Scientist: Which surface of the target does this nanobody cover?

Colleague: A patch of helices and neighboring loops on D-dopachrome decarboxylase from Dermanyssoidea, with exposed leucines, charged side chains and accessible backbone. All structures and outcomes here are computed by a model; none is measured.

Scientist: Here is the target, possibly one domain of the protein: MPLCVLRTNLRHSAFGEDFHRLFSKCVADALNKPHEKVTVVLENEANMSRGGSKESTVWLTIESVGVFSAEKNKQISQTLRAHLRNLILVPENRVVITLRDLPKDELV

And the starting nanobody, numbered sequentially rather than by an antibody scheme: QVQLVESGGGLVRTGGSLRLSCAASGSISGFNMLKWYRQAPGLQREWIATIYKNFPNTYASSVEGRFTGSRENEETVYLYLNNLEPEDTAVYYCEVFDARRNDDYWGQGTQVTVSS

Computed backbone of the complex, before any changes:
Amino acid sequence: MPLCVLRTNLRHSAFGEDFHRLFSKCVADALNKPHEKVTVVLENEANMSRGGSKESTVWLTIESVGVFSAEKNKQISQTLRAHLRNLILVPENRVVITLRDLPKDELV
Amino acid sequence: QVQLVESGGGLVRTGGSLRLSCAASGSISGFNMLKWYRQAPGLQREWIATIYKNFPNTYASSVEGRFTGSRENEETVYLYLNNLEPEDTAVYYCEVFDARRNDDYWGQGTQVTVSS
């Protein structure tokens, strides 16, 4: 069950009204998981910076059981970045993605 | 900086069709999406469609199947309004968001009036 938190300093209007549905499908595709198992939290208008700059920034955290590894994570990240580029326009060097493998017994 | 101008509104009978356009003063190729909204008198502005650059368009349930958007070129987007009903009477606006500036750009609106 993928758990997604997208944190950004972008305004709400930077996102399409169907963003939750569309992004959930993108995550399901990237992780090869059922769409109905994806949870998305959007935290927009955050007070955040990167490299000392408050320019537009996205920090995406995904937690899931049994999909992340050093071998898989590069491809997963590339797929997620391609999807994000289609849904929101933020410079690539200001998109941070963290992927966390969850132990099965920690997802109750 | 971009300026947007909507056009194509007018008076049409129930069941009729119109084509709205949103023309930009500069290129819109740098924006990943263009949104259409409408506002009827005394009501809040309602989202109706998002026209993506590289993704399938999405629509509010109230207009899905009747309204279709398309990107014509780097400066112009259309919204085709079909099978219009009196409830579609509103001022129609287009909007783009510039992520680099964290700013919205809005058009002035175009009036659509649907008579019985």
């Amino acid at each position: 069950m993928p758990l997604c938190v997208l944190r950004t300093n972008l305004r709400h209007s930077a996102f399409g009204e169907d963003f939750h549905r569309l992004f959930s499908k993108c995550v399901a595709d990237a992780l090869n998981k059922p769409h109905e198992k994806v949870t998305v939290v959007l935290e927009n208008e955050a007070n955040m910076s990167r490299g000392g700059s408050k320019e537009s920034t996205v920090w995406l955290t995904i937690e899931s059981v049994g999909v992340f590894s050093a071998e898989k994570n590069k491809q997963i990240s590339q797929t997620l970045r391609a999807h994000l580029r289609n849904l929101i326009l933020v410079p690539e060097n200001r998109v941070v993605i963290t992927l966390r493998d969850l132990p099965k017994d920690e997802l109750v | 900086q971009v300026q947007l101008v909507e056009s194509g509104g007018g008076l049409v009978r129930t069941g009729g069709s119109l084509r709205l356009s949103c023309a930009a003063s500069g290129s819109i190729s740098g924006f990943n999406m263009l949104k259409w909204y409408r506002q009827a008198p005394g009501l809040q502005r309602e989202w109706i469609a998002t026209i993506y650059k590289n993704f399938p368009n999405t629509y509010a349930s109230s207009v899905e199947g009747r309204f279709t958007g398309s990107r014509e070129n780097e400066e112009t987007v259309y919204l085709y309004l079909n099978n219009l009903e009196p409830e579609d009477t509103a001022v129609y606006y287009c909007e783009v968001f510039d992520a680099r500036r964290n700013d919205d750009y809005w058009g002035q609106g175009t009036q659509v009036t649907v008579s019985s």

What happens with the binder mutations Tyr52→Leu and Thr58→Gly in CDR2, plus Glu95→Leu and Phe97→Trp in CDR3?

Colleague: That candidate ranks far worse than the start. Tyr52 rests against the target's Leu22 and Thr58 against its Asp18, and their smaller replacements hold neither. Trp97 keeps most of the phenylalanine's contacts but loses target Arg11, while position 95 only grazes the target either way. Hydrogen bonds disappear elsewhere too, so no single mutation can be blamed.

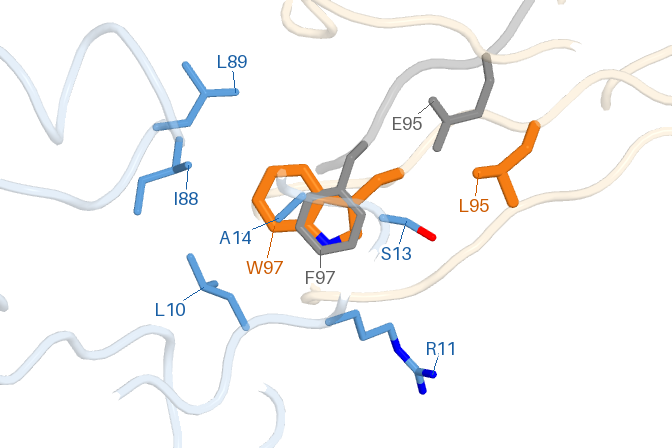
Phe97→Trp and Glu95→Leu near target Leu10, Arg11, Ser13 and Ala14, with old side chains gray, new ones orange and target residues blue. In every panel, a dashed line is a polar contact in that particular model; a bond that most other predictions lack is treated as absent in the text.

Scientist: What about Gly30→Leu in CDR1 with Thr50→Tyr in CDR2?

Colleague: The ranking is about the same, so the start stays. Unlike the threonine, Tyr50 lies firmly against target Gly16, Glu17 and Asp18, and hydrogen-bonds to the Glu17 backbone. But the binder's Met33 loses its packing, which may cancel the gain. Position 30 still only brushes target Leu89.

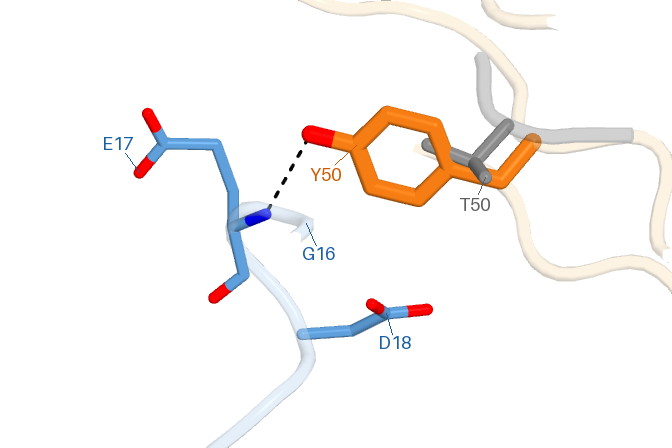
Thr50→Tyr beside target Gly16, Glu17 and Asp18.

Scientist: And Lys35→Thr alone, in CDR1?

Colleague: It is predicted to stabilize the complex, and becomes the best design so far. Lys35 has a salt bridge to target Glu17 and hydrogen bonds to the backbone of Ser13 and Phe15, whereas Thr35 makes no lasting contact. Yet the binder's Tyr52 and Thr58 now hydrogen-bond to target Asp18, and its Phe55 reaches His83. Perhaps removing the lysine lets CDR2 settle better.

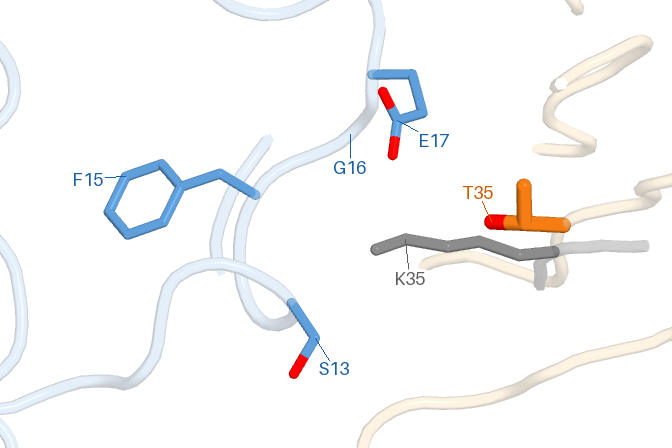
Lys35→Thr near target Ser13, Phe15, Gly16 and Glu17.

Scientist: On that background, what do Asn32→Trp and Met33→Ile in CDR1, Phe55→Leu in CDR2 and Asn102→Trp in CDR3 do?

Colleague: The predicted effect is neutral, and they are not kept. The nanobody sits differently, though. Trp32 and Ile33 move onto target Leu22, which Phe55 previously covered, and Leu55 touches only Asn86. Trp102 trades the asparagine's backbone hydrogen bonds at Asn9 and Arg11 for packing on Arg21, Ser24 and His35. With the pose changed, individual effects are unclear.

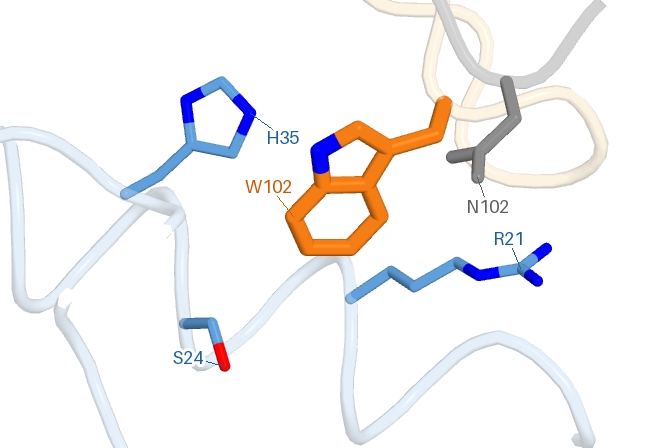
Asn102→Trp near target Arg21, Ser24 and His35, with the old binder laid onto the new pose.

Scientist: How does Asn32→Arg fare by itself?

Colleague: The calculation disfavors it. Asn32 hydrogen-bonds to the backbone of target Leu87 and touches Ile88. The longer arginine bonds to the Arg85 backbone instead and lies along Leu87, Ile88 and Leu89. These contacts don't explain the decline, but they show that touching more residues need not help.

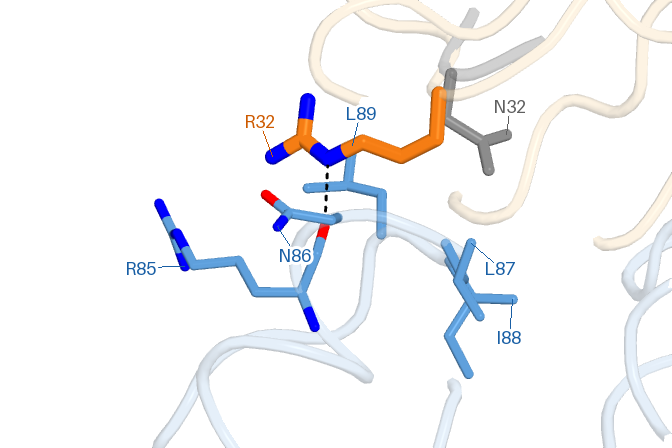
Asn32→Arg beside the target stretch from Arg85 to Leu89.

Scientist: Suppose we take Asn32→Asp, Asn54→Ala in CDR2, and Phe97→Leu and Asp104→Glu in CDR3.

Colleague: By the model, that candidate is far less likely to bind. The pose shifts, leaving Asp32 near the like charge of target Asp18. Leu97 lands on Lys25, away from the phenylalanine's site on Leu10, Ser13 and Ala14, and Ala54 loses a faint contact with Asn86. Glu104 exchanges a hydrogen bond to Ser13 for a salt bridge with Arg21 and a bond to His35, which apparently cannot compensate.

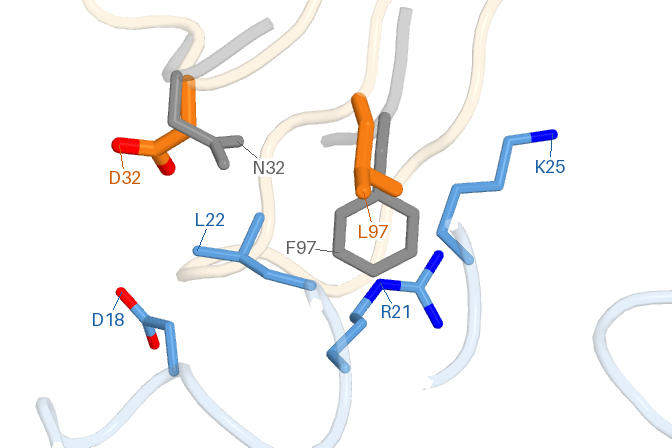
Phe97→Leu and Asn32→Asp near target Asp18, Arg21, Leu22 and Lys25, with the old binder laid onto the new pose.

Scientist: What comes of Ser29→Glu in CDR1 together with Glu95→Arg?

Colleague: The pair ranks better and joins Thr35 in the best design so far. Glu95 hardly reaches target Ser13, but Arg95, a long hydrogen-bond donor, bonds to its backbone. Position 29 has no stable contact before or after. Arg95 is therefore the likelier cause, although neither mutation is isolated.

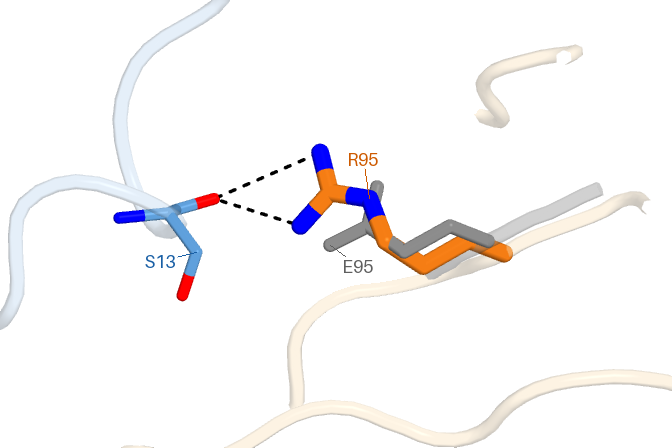
Glu95→Arg next to target Ser13.

Scientist: From there, what about Thr35→Phe with Ala99→Val in CDR3?

Colleague: The ranking barely moves, so neither is adopted. Phe35 reaches target Gly16, which the threonine does not. Val99 turns light contacts into packing on Leu89 and a backbone hydrogen bond to Ser56. Meanwhile the binder's Asn32 lets go of Leu87 and Ile88, so gains and losses may balance.

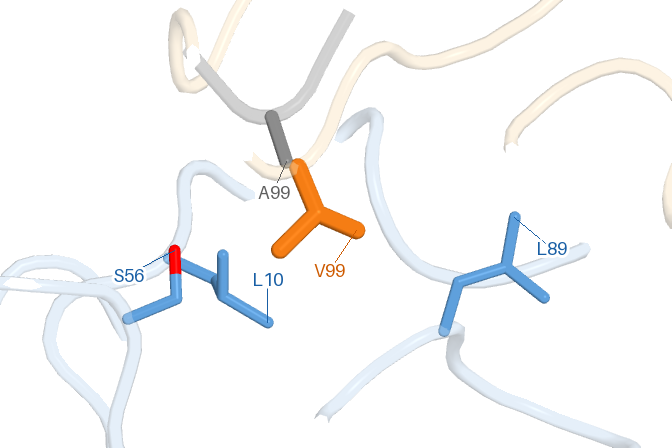
Ala99→Val among target Leu10, Ser56 and Leu89.

Scientist: And Gly30→Ala, Thr58→Ser, Arg95→Glu and Phe97→Val?

Colleague: The predicted effect is strongly negative. Returning to glutamate removes the bond to the target's Ser13 backbone, and the small Val97 keeps Ser13 but loses Leu10 and Ala14. Ser58 still touches Asp18, without the threonine's hydrogen bond or its Leu22 contact, and Ala30 changes little. A weakened CDR3 grip is a plausible cause.

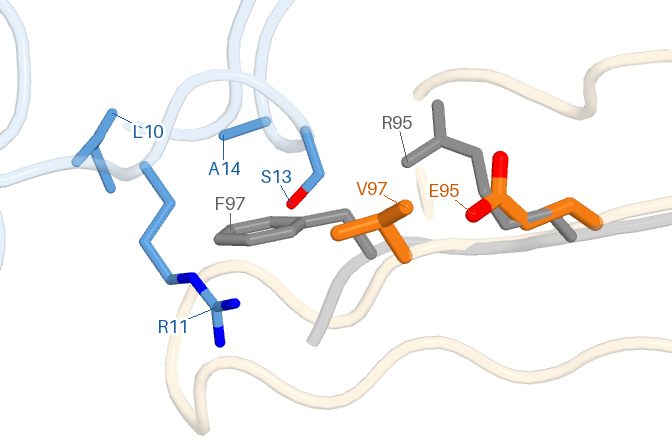
Phe97→Val and Arg95→Glu near target Leu10, Arg11, Ser13 and Ala14.

Scientist: What if Met33→Lys, Thr35→Phe, Tyr52→Phe and Thr58→Ser come together?

Colleague: The calculation favors them, and all four enter the best design so far. Met33 simply leans on target Phe15 and Gly16. Lys33 hydrogen-bonds to the backbone of Ala14, Phe15 and Leu87 and packs against Leu87 and Leu89, a natural fit for an amine on a greasy stem. Phe35 adds contact with Gly16. Phe52 retains Leu22 and Leu87 but gives up the hydroxyl's bond to Asp18, which the binder's Thr50 now engages. Ser58 keeps the threonine's contacts and adds a bond to Arg21. Lys33 looks important, but the credit cannot be divided.

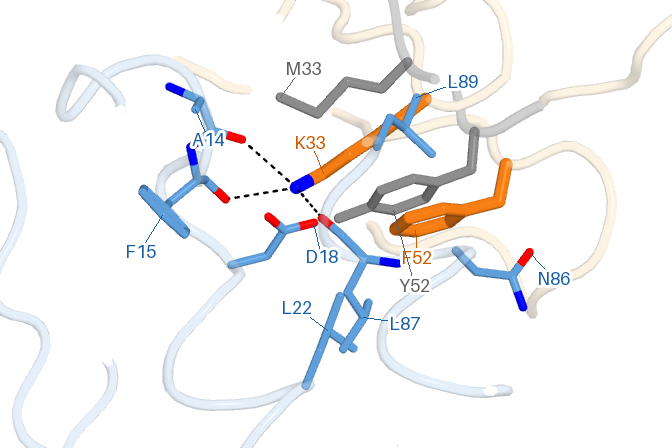
Met33→Lys and Tyr52→Phe among target Ala14, Phe15, Asp18, Leu22, Leu87 and Leu89.

Scientist: With those in place, how does Thr50→Gln do?

Colleague: It is predicted to destabilize the complex. Glutamine preserves the hydrogen bond to target Asp18, but the binder's framework Tyr37 loses its hold on Glu17, and Ser58 stops packing on Asp18. This side chain seems to disturb its neighbors. Size alone is an unlikely explanation, since the earlier candidate with Tyr50 holds its rank.

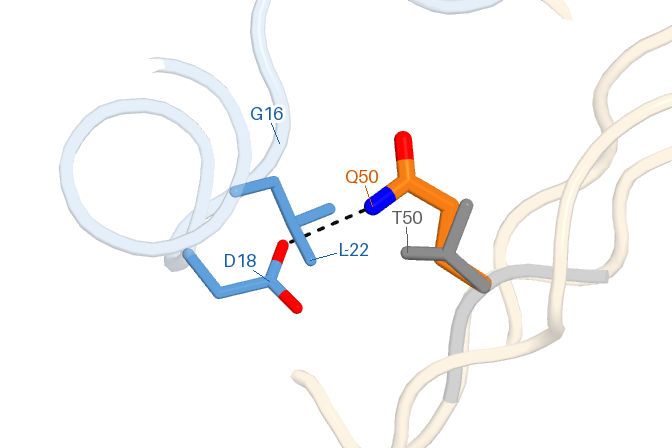
Thr50→Gln near target Gly16, Asp18 and Leu22.

Scientist: What about Ala99→Val with Arg100→Ala, both in CDR3?

Colleague: They rank about level with the best design so far, which stays unchanged. Val99 keeps the backbone bond to target Ser56 and again adds packing on Leu89, with no evident benefit. Neither arginine nor alanine at 100 engages the target consistently.

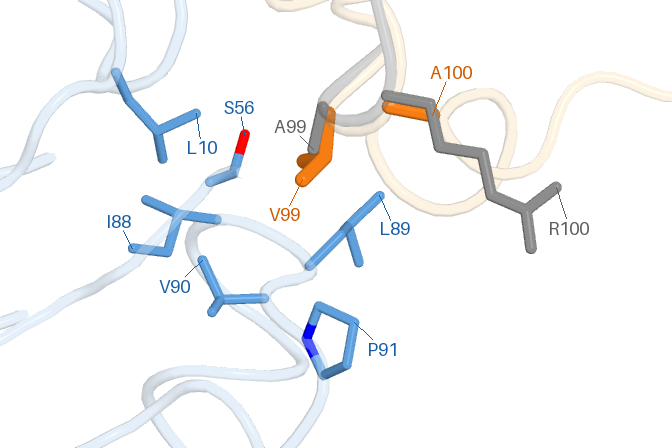
Ala99→Val and Arg100→Ala near target Leu10, Ser56, Ile88 and Leu89.

Scientist: And Phe52→Leu with Phe55→Ile, in CDR2?

Colleague: The model makes that candidate less likely to bind. Both rings cover target Leu22 and Leu87. Leu52 only skims Leu22 and Asn86, while Ile55 keeps Asn86 and Leu87 but loses Leu22 and Cys26. The binder's Lys33 and Asn54 also lose bonds, to Ala14 and Asn86 respectively. The smaller side chains probably cannot span this hydrophobic patch.

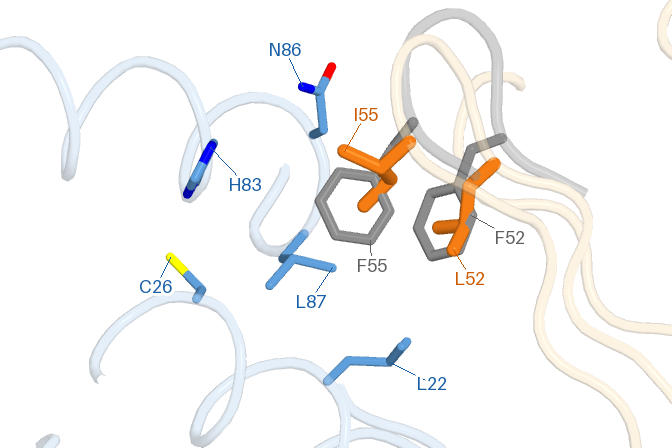
Phe55→Ile and Phe52→Leu facing target Leu22, Cys26, Asn86 and Leu87.

Scientist: What happens with Asn32→Asp, Phe52→Ala, Arg95→Lys and Phe97→Tyr?

Colleague: The candidate ranks far worse, and the model cannot place it on the target reliably, so there are no new contacts to interpret. Asn32 is only marginally involved beforehand, but Phe52 covers the target's leucines, and Arg95 and Phe97 hold the region around its Ser13. Disturbing both areas at once may be too much.

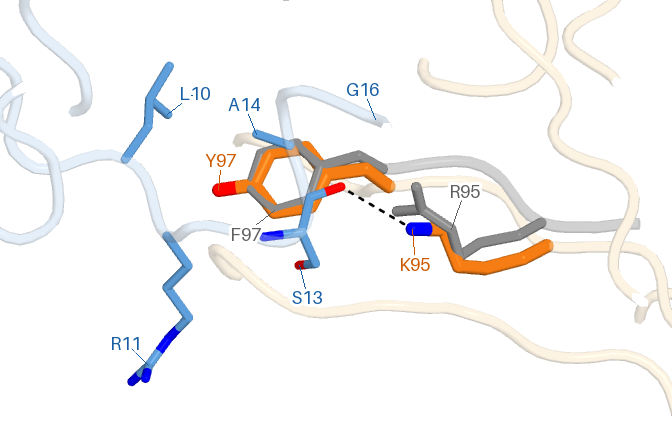
Phe97→Tyr and Arg95→Lys with target Leu10, Arg11, Ser13, Ala14 and Gly16.

Scientist: How about Tyr59→Phe in CDR2 with Phe97→Ile?

Colleague: The predicted effect is negative. Position 59 stays at the fringe of target Arg21 either way. Ile97, like valine, retains Ser13 but not Leu10 or Ala14, and the binder's Arg95 and Ala99 lose their hydrogen bonds to Ser13 and Ser56. This suggests that the ring also helps position the rest of CDR3.

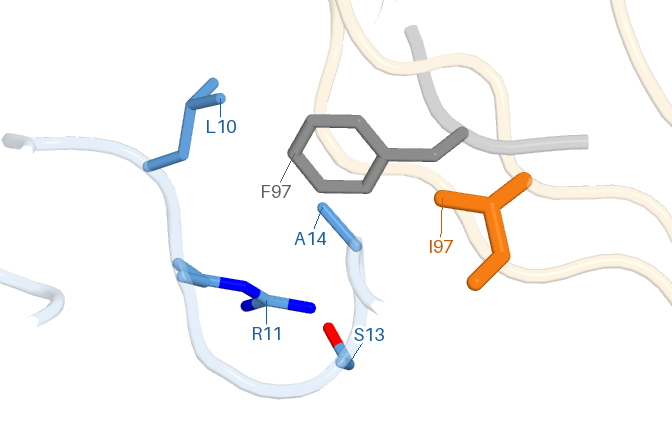
Phe97→Ile near target Leu10, Arg11, Ser13 and Ala14.

Scientist: And Phe35→Asp, Asn54→Asp, Ser58→Leu and Phe97→Tyr?

Colleague: That combination is strongly disfavored by the calculation. Asp35 loses target Gly16, and Asp54 loses the backbone bond to Asn86. Leu58 keeps Leu22 but cannot hydrogen-bond to Asp18 or Arg21, and the binder's Tyr37 and Thr50 release Glu17 and Asp18. Tyr97 preserves the phenylalanine's contacts, so the trouble more probably lies in adding negative charge and removing a hydroxyl on a face that meets acidic residues.

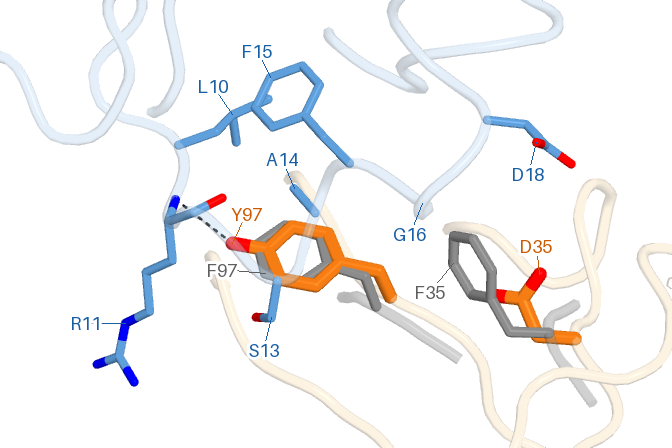
Phe97→Tyr and Phe35→Asp near target Leu10, Ser13, Ala14, Gly16 and Asp18.

Scientist: Which design comes out best overall?

Colleague: The one carrying Ser29→Glu, Met33→Lys, Lys35→Phe, Tyr52→Phe, Thr58→Ser and Glu95→Arg. It ranks far better than the start, and its predicted interface is confident: QVQLVESGGGLVRTGGSLRLSCAASGSIEGFNKLFWYRQAPGLQREWIATIFKNFPNSYASSVEGRFTGSRENEETVYLYLNNLEPEDTAVYYCRVFDARRNDDYWGQGTQVTVSS

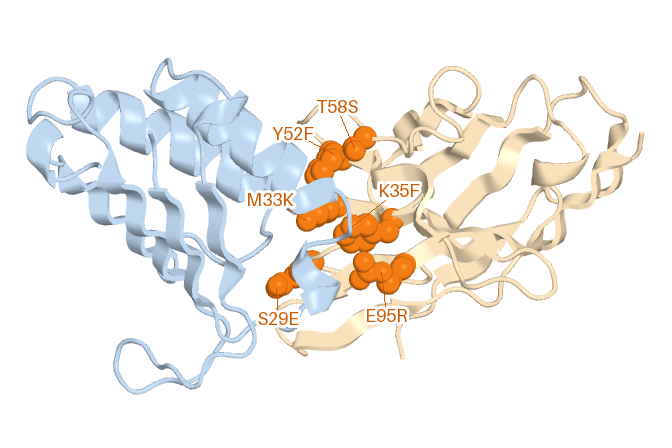
The whole final complex, with the target pale blue, the binder pale orange and side chains that differ from the start as orange spheres.

Scientist: So what does this target want from a binder?

Colleague: The predictions favor aromatic rings at binder positions 52 and 55, over the target's Leu22 and Leu87, and phenylalanine at 97, over its Leu10, Ser13 and Ala14. They favor long donors that reach target backbone: Lys33 for Ala14, Phe15 and Leu87, and Arg95 for Ser13. Around the target's Glu17 and Asp18, the preferred design offers hydroxyls from Tyr37, Thr50 and Ser58, with an uncharged residue at 35. Its Asn102, Asp103 and Asp104 complete the interface with polar contacts from Asn9 to Ser13.

The calculations argue against Arg32 and Gln50, and prefer threonine to lysine at 35. Less certainly, since the mutations come in groups, they disfavor shrinking the rings at 52 and 97, losing the hydroxyl at 58, and adding acids at 32, 35 or 54. An extra contact or salt bridge is no guarantee of better predicted binding, especially when neighboring residues lose their hold.